A helical minibinder against a bacterial HEAT repeat protein

We started from a 94-residue minibinder that rested two of its helices, the first and the third, against a bacterial HEAT repeat domain-containing protein. All structures were computer models, and every effect on binding was predicted from those models rather than measured.

Target sequence: MTSPEGATGSPHGKKGTGIGSRKRILERLLSARIDQTDSELNRFTPMQVINSLFSFLYHGDASMKSKAVSLMGKTVAALAEDDMESGRNVVRRLMWNLNDESGSIGWGSPEAMGEILARHEKLACEYGHILASYTRPEGNYLENAILQRGLLWALLRVWRTRPELFTRWDPLIPPYLESADPAVRGLAAELLGGLREKQAYHALSGLLEDDSEYENPMEPDGLKRRVKDAAREALEKIESETE

Starting binder: MNSEEMSDFLNDFFRKAWDEAFLRVEQYKKSKKLSLEDRLEQIDNFLDSLKDYLFDRIAEKADTKELQEEFKKKAEKRYKKMKIFFRVLIKSQS

On the binder's first helix, Phe14, Arg15 and Trp18 gathered around the target's Trp96. Trp18 also reached target Met95 and Asn99, while Phe22 lay against target Arg92 and Met95. On the third helix, Phe85, Val88 and Leu89 met the target's Ile130, and Ser92 sat beside its His129. Toward the target's loops, binder Lys81 formed a salt bridge with Glu101, Ile84 touched Gly139, and Phe85 reached Asn140. Each round was built on, and compared with, the best design so far, which we will call the baseline.

Round 1. The replacements were A17F, F85M and L89I. Binder Ala17 had no lasting contact, Phe85 touched target Met95, Ile130 and Asn140, and Leu89 touched Ile130. Predicted affinity was lower, so the starting design remained the baseline. Phe17 stayed clear of the target, Ile89 kept its partner, and Met85 kept all of its own and added target Tyr134. Elsewhere, binder Glu26 paired with target Arg92, and binder Arg78 met Trp96. These contacts do not explain the decline, though a flexible methionine may have filled the site less well than a flat ring.

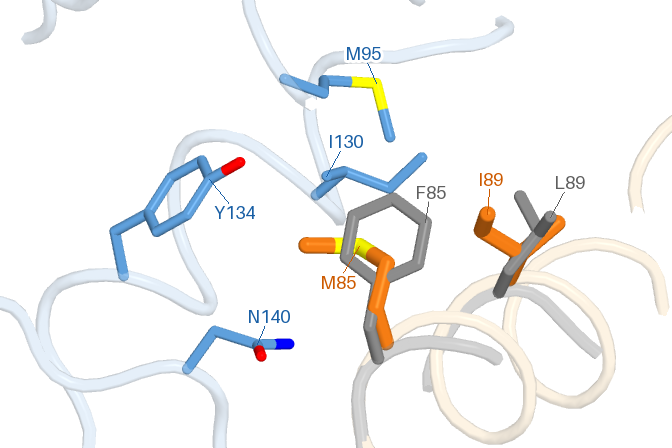
F85M and L89I beside target Met95, Ile130, Tyr134 and Asn140, with old side chains in gray, new ones in orange and target residues in blue. Dashes in these pictures mark polar contacts in a single prediction; a bond that most other predictions lack is treated as absent in the text.

Round 2. K16Q changed a first-helix lysine that had no steady partner on the target. It was predicted to be tolerated, with no real gain, and was not carried forward. Gln16 found no partner either, which suggested that this charge mattered little to the interface.

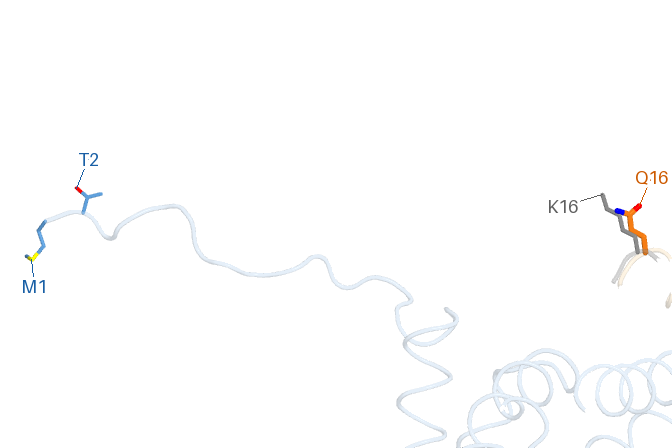
K16Q with target Met1 and Thr2.

Round 3. K16L came with K81L and L89E. Binder Lys16 was free of the target, Lys81 paired with target Glu101, and Leu89 lay against Ile130. The variant was predicted to bind far more weakly and was set aside. It could not be placed reliably on the target. Leucine cannot form a salt bridge, and glutamate is a poor neighbor for isoleucine, so either change could have contributed.

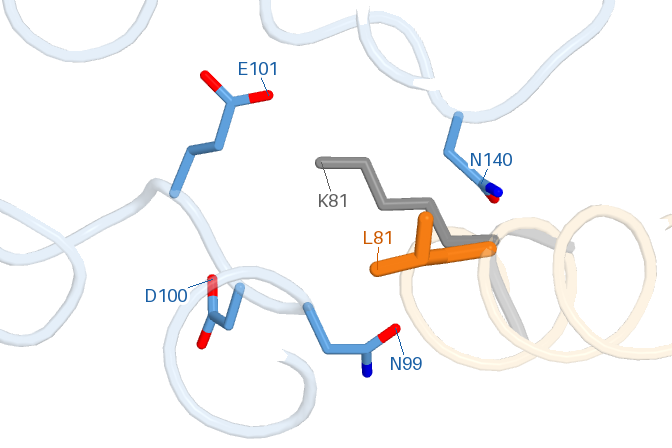
K81L, laid onto the baseline's pose, with target Asn99, Asp100, Glu101 and Asn140.

Round 4. Next came R15M, K16W and E20F, all on the first helix, where only Arg15 of the three had touched the target, at Trp96. Together they were computed to be strongly unfavorable, and the baseline stood. Met15 still met Trp96, as binder Arg78 now did, while Trp16 and Phe20 found no steady partner. Perhaps the loss of a positive charge beside the tryptophan ring hurt, or perhaps the exposed aromatic groups did.

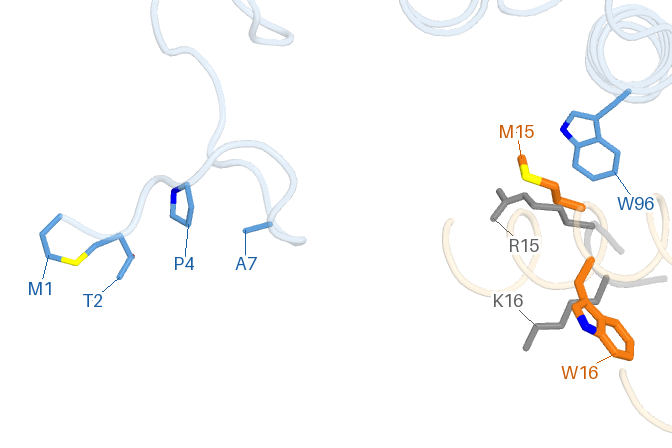
R15M and K16W with target Met1, Thr2, Pro4, Ala7 and Trp96.

Round 5. This round combined E20D, R78V and F85Y. Binder Glu20 had no regular contact, Arg78 grazed target Trp96, Asn99 and Asp100, and Phe85 lay among Met95, Ile130 and Asn140. Predicted affinity was much lower, and nothing was kept. Asp20 and Val78 were both out of contact. Tyr85, however, made hydrogen bonds to the target's Met95 backbone, Asn99 and Tyr134. Its neighbors rearranged, gaining some contacts, but binder Trp18 lost Asn99 and Leu89 lost Ile130. The new bonds may not have repaid the burial of a hydroxyl and the disturbed packing, although the loss of Arg78 could also have counted.

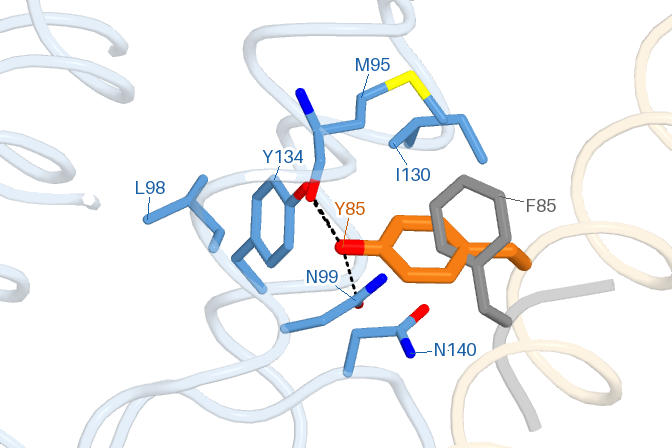
F85Y with target Met95, Leu98, Asn99, Ile130, Tyr134 and Asn140.

Round 6. V88D alone altered the binder valine that rested on target Ile130. This was predicted to be severely damaging, so the valine stayed. The model no longer settled on a dependable arrangement of the complex. A carboxylate pressed against a hydrocarbon side chain loses water without gaining a partner, which was the likely cost.

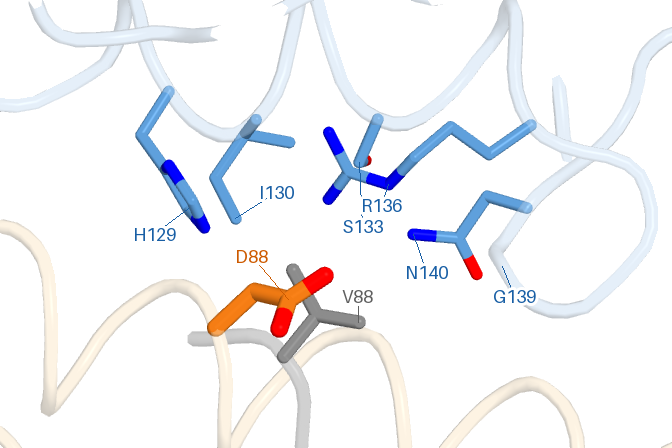
V88D with target His129, Ile130, Ser133, Arg136, Gly139 and Asn140.

Round 7. R15D, F85Y and V88A involved both contacting helices. Binder Arg15 had touched target Trp96, Phe85 had touched Met95, Ile130 and Asn140, and Val88 had touched Ile130. The set was predicted to impair binding greatly and was dropped. No trustworthy bound structure emerged. A reversed charge, an added hydroxyl and a smaller nonpolar side chain were all plausible causes, and we could not separate them.

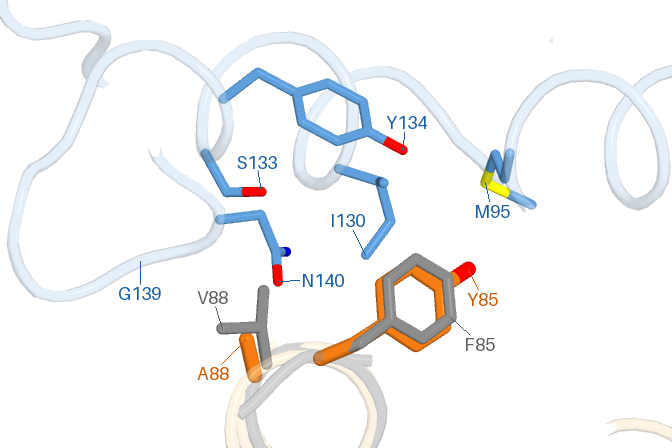
F85Y and V88A, laid onto the baseline's pose, with target Met95, Ile130, Ser133, Tyr134, Gly139 and Asn140.

Round 8. A17M, F85I and L89E changed the binder's noncontacting Ala17, the Phe85 that spanned target Met95, Ile130 and Asn140, and the Leu89 beside Ile130. Much weaker binding was predicted, leaving the baseline unchanged. Met17 made no lasting contact. Ile85 retained only Asn140, which binder Ile84 now also touched, and Glu89 merely brushed target Glu126, Tyr127 and Ile130. Thinner nonpolar cover over Met95 and Ile130 probably contributed.

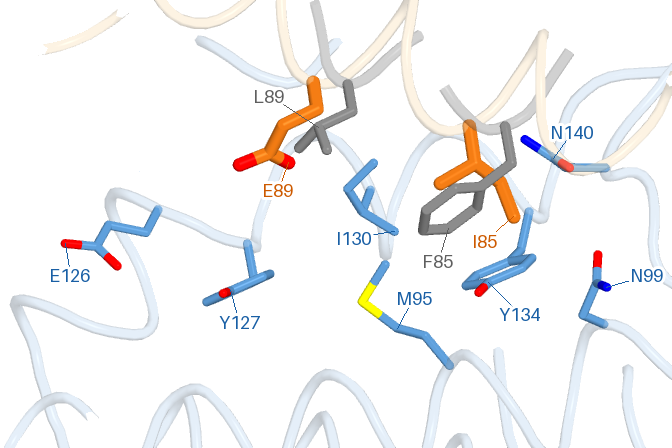
F85I and L89E with target Met95, Asn99, Glu126, Tyr127, Ile130, Tyr134 and Asn140.

Round 9. I84V removed one carbon from the binder side chain next to target Gly139. Predicted affinity was essentially unchanged, and Ile84 was retained. Valine reached the same glycine, so the extra carbon apparently added little.

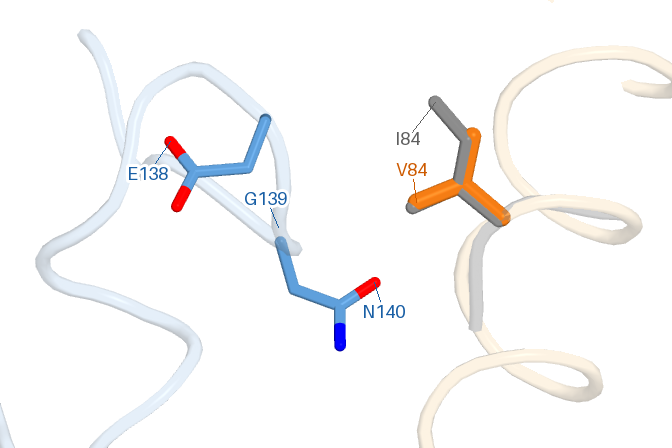
I84V with target Glu138, Gly139 and Asn140.

Round 10. R15F, W18F and F85Y were made together. Binder Arg15 and Trp18 had shared target Trp96, with Trp18 extending to Met95 and Asn99, while Phe85 had met Met95, Ile130 and Asn140. The combination was computed to be highly unfavorable and was discarded. Its position on the target was too uncertain to read contacts from. All three new residues were aromatic, so rings alone were evidently not enough, and their size and polarity may have mattered.

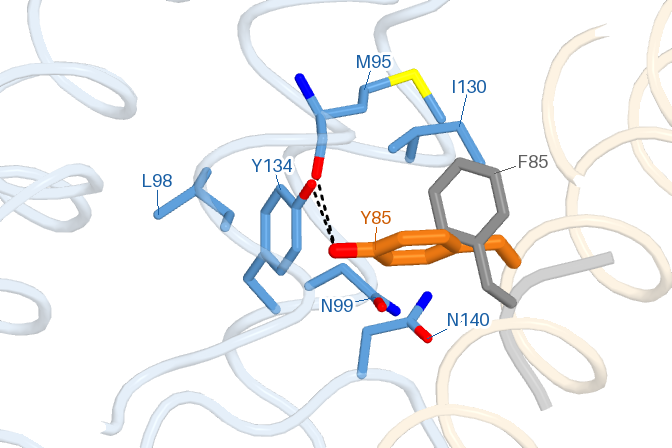
F85Y with target Met95, Leu98, Asn99, Ile130, Tyr134 and Asn140.

Round 11. The single replacement F14E changed a binder ring that lay against target Trp96. Predicted affinity fell steeply, and Phe14 stayed. The variant had no well-defined docking position. Most likely the tryptophan needed a nonpolar neighbor here, which a charged glutamate could not provide.

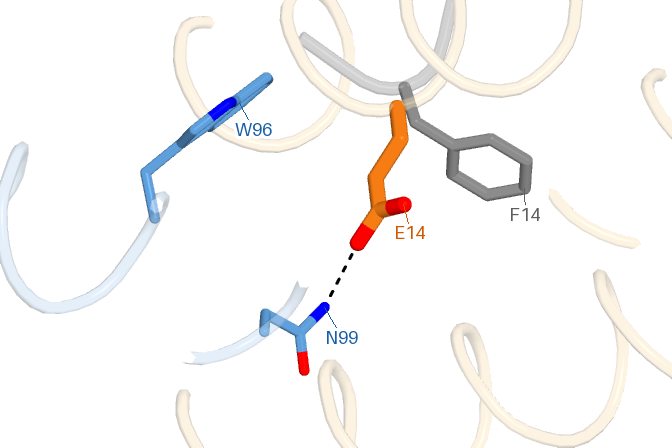
F14E with target Trp96 and Asn99.

Round 12. V88I added one carbon to the binder valine on target Ile130. It was computed to be about neutral and was not adopted. Ile88 kept Ile130 and also reached target Ser133 and Gly139. Set beside the aspartate of round 6, this suggested that nonpolar character mattered more than extra reach.

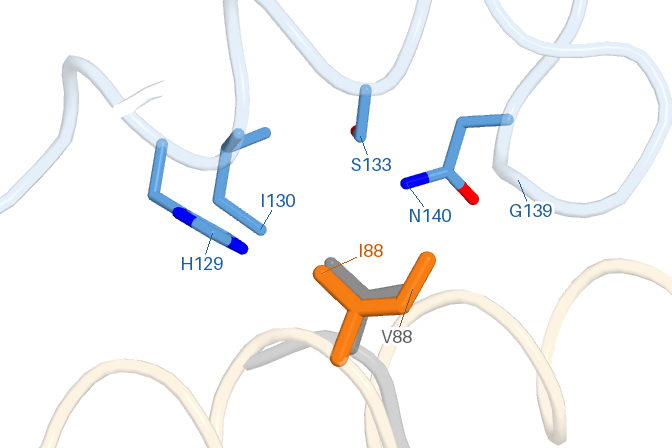
V88I with target His129, Ile130, Ser133, Gly139 and Asn140.

Round 13. R15W, K81F and I84P replaced the binder's partners for target Trp96, Glu101 and Gly139, respectively. This design was predicted to bind far more weakly, and the baseline held. Trp15 touched target Arg93 as well as Trp96, Phe81 lay against Asn99 with the salt bridge gone, and Pro84 only skimmed Gly139 and Asn140. Proline also tends to disrupt a helix, so both lost charges and a distorted backbone could have been responsible.

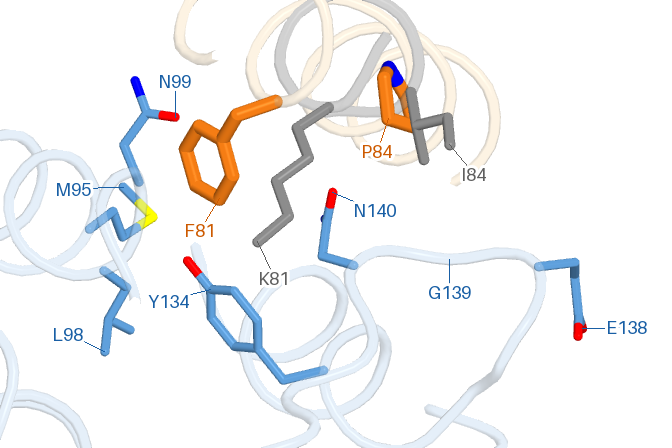
K81F and I84P with target Met95, Leu98, Asn99, Tyr134, Glu138, Gly139 and Asn140.

Round 14. Here the replacements were W18F, L23D and V88I. Binder Trp18 had spanned target Met95, Trp96 and Asn99, Leu23 had no steady contact, and Val88 had touched Ile130. The trio was predicted to be very damaging and went no further. Phe18 held only Trp96, Asp23 stayed off the target, and Ile88 touched Ile130 and Ser133. Since V88I alone had been tolerated, suspicion fell on the smaller ring at 18, or on an effect of Asp23 on the binder's own fold.

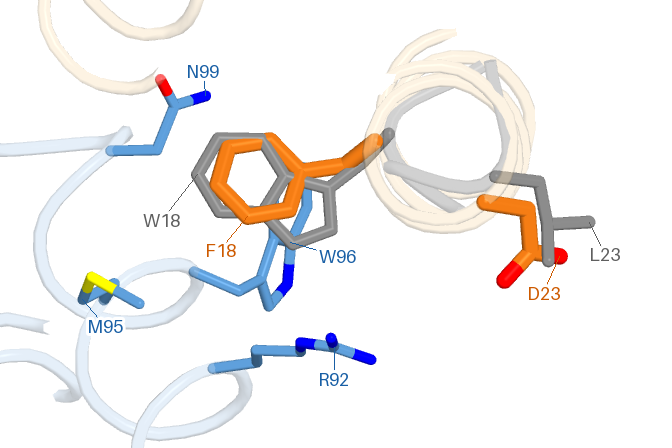
W18F and L23D with target Arg92, Met95, Trp96 and Asn99.

Round 15. M82L changed a third-helix methionine that made only glancing contact with target Asn99. It was predicted to improve binding, and the variant became the new baseline. Leu82 touched Asn99 just as lightly, so the contacts did not account for the gain. The less flexible leucine may have steadied the helix bearing Lys81 and Phe85.

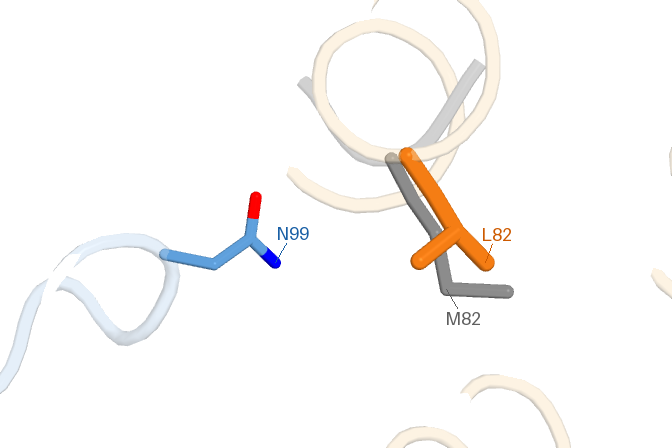
M82L with target Asn99.

Round 16. R15K, Y53E and Q68A were added to the Leu82 design. Binder Arg15 had rested against target Trp96, whereas Tyr53 on the second helix and Gln68 on the third had no steady contact. Predicted affinity was higher, and all three were carried forward. Lys15 still lay against Trp96, preserving a long, positively charged side chain by the ring, and Glu53 and Ala68 stayed off the target. The contacts offered no clear explanation, and no single replacement could be credited.

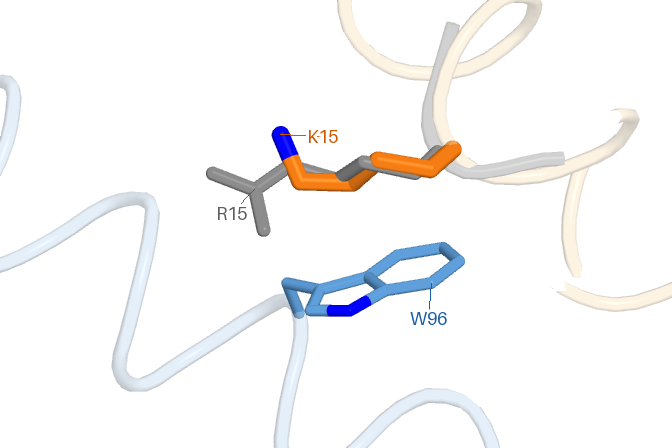
R15K with target Trp96.

The best design overall thus carried R15K, Y53E, Q68A and M82L, and it was predicted to bind more tightly than the start.

Final binder: MNSEEMSDFLNDFFKKAWDEAFLRVEQYKKSKKLSLEDRLEQIDNFLDSLKDELFDRIAEKADTKELAEEFKKKAEKRYKKLKIFFRVLIKSQS

Its interface was modelled with confidence and kept nearly all the original contacts, although binder Phe22 now touched only Arg92. It also showed salt bridges from binder Glu26 to target Arg92 and from binder Arg78 to target Asp100, along with a backbone hydrogen bond between binder Phe85 and target Asn140.

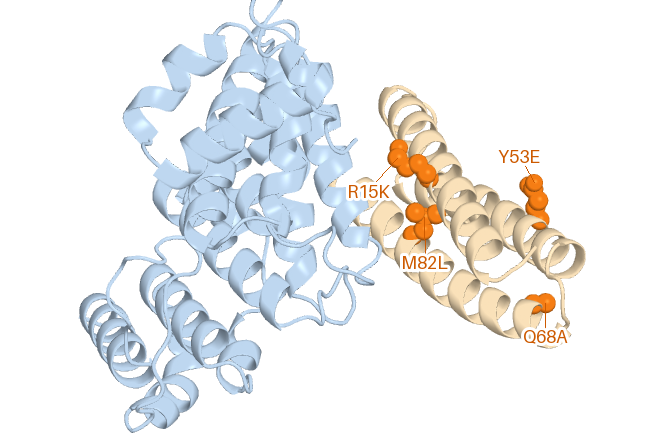
The whole final complex, with the target in pale blue, the binder in pale orange and the side chains that differ from the start as orange spheres.

So what did this target want? The predictions favored nonpolar cover over two patches, one at its Met95 and Trp96 and one at its Ile130. For the first, that meant Phe14 and the broad ring of Trp18 on the binder, with lysine or arginine at 15. For the second, it meant Phe85, valine or isoleucine at 88, and Leu89. Around these, the favored design kept Lys81 opposite target Glu101, had leucine at 82, and put a small branched side chain at 84, where valine served as well as isoleucine.

The clearest things to avoid, by these predictions, were acidic residues at binder positions 14 and 88, each damaging on its own. The case against replacing Trp18 or Phe85, removing the positive charge at 15 or 81, or introducing Glu89 or Pro84 was less direct, because those changes only ever came with others. Extra contacts did not guarantee higher predicted affinity, and the computed gains came from replacements that left the central packing intact.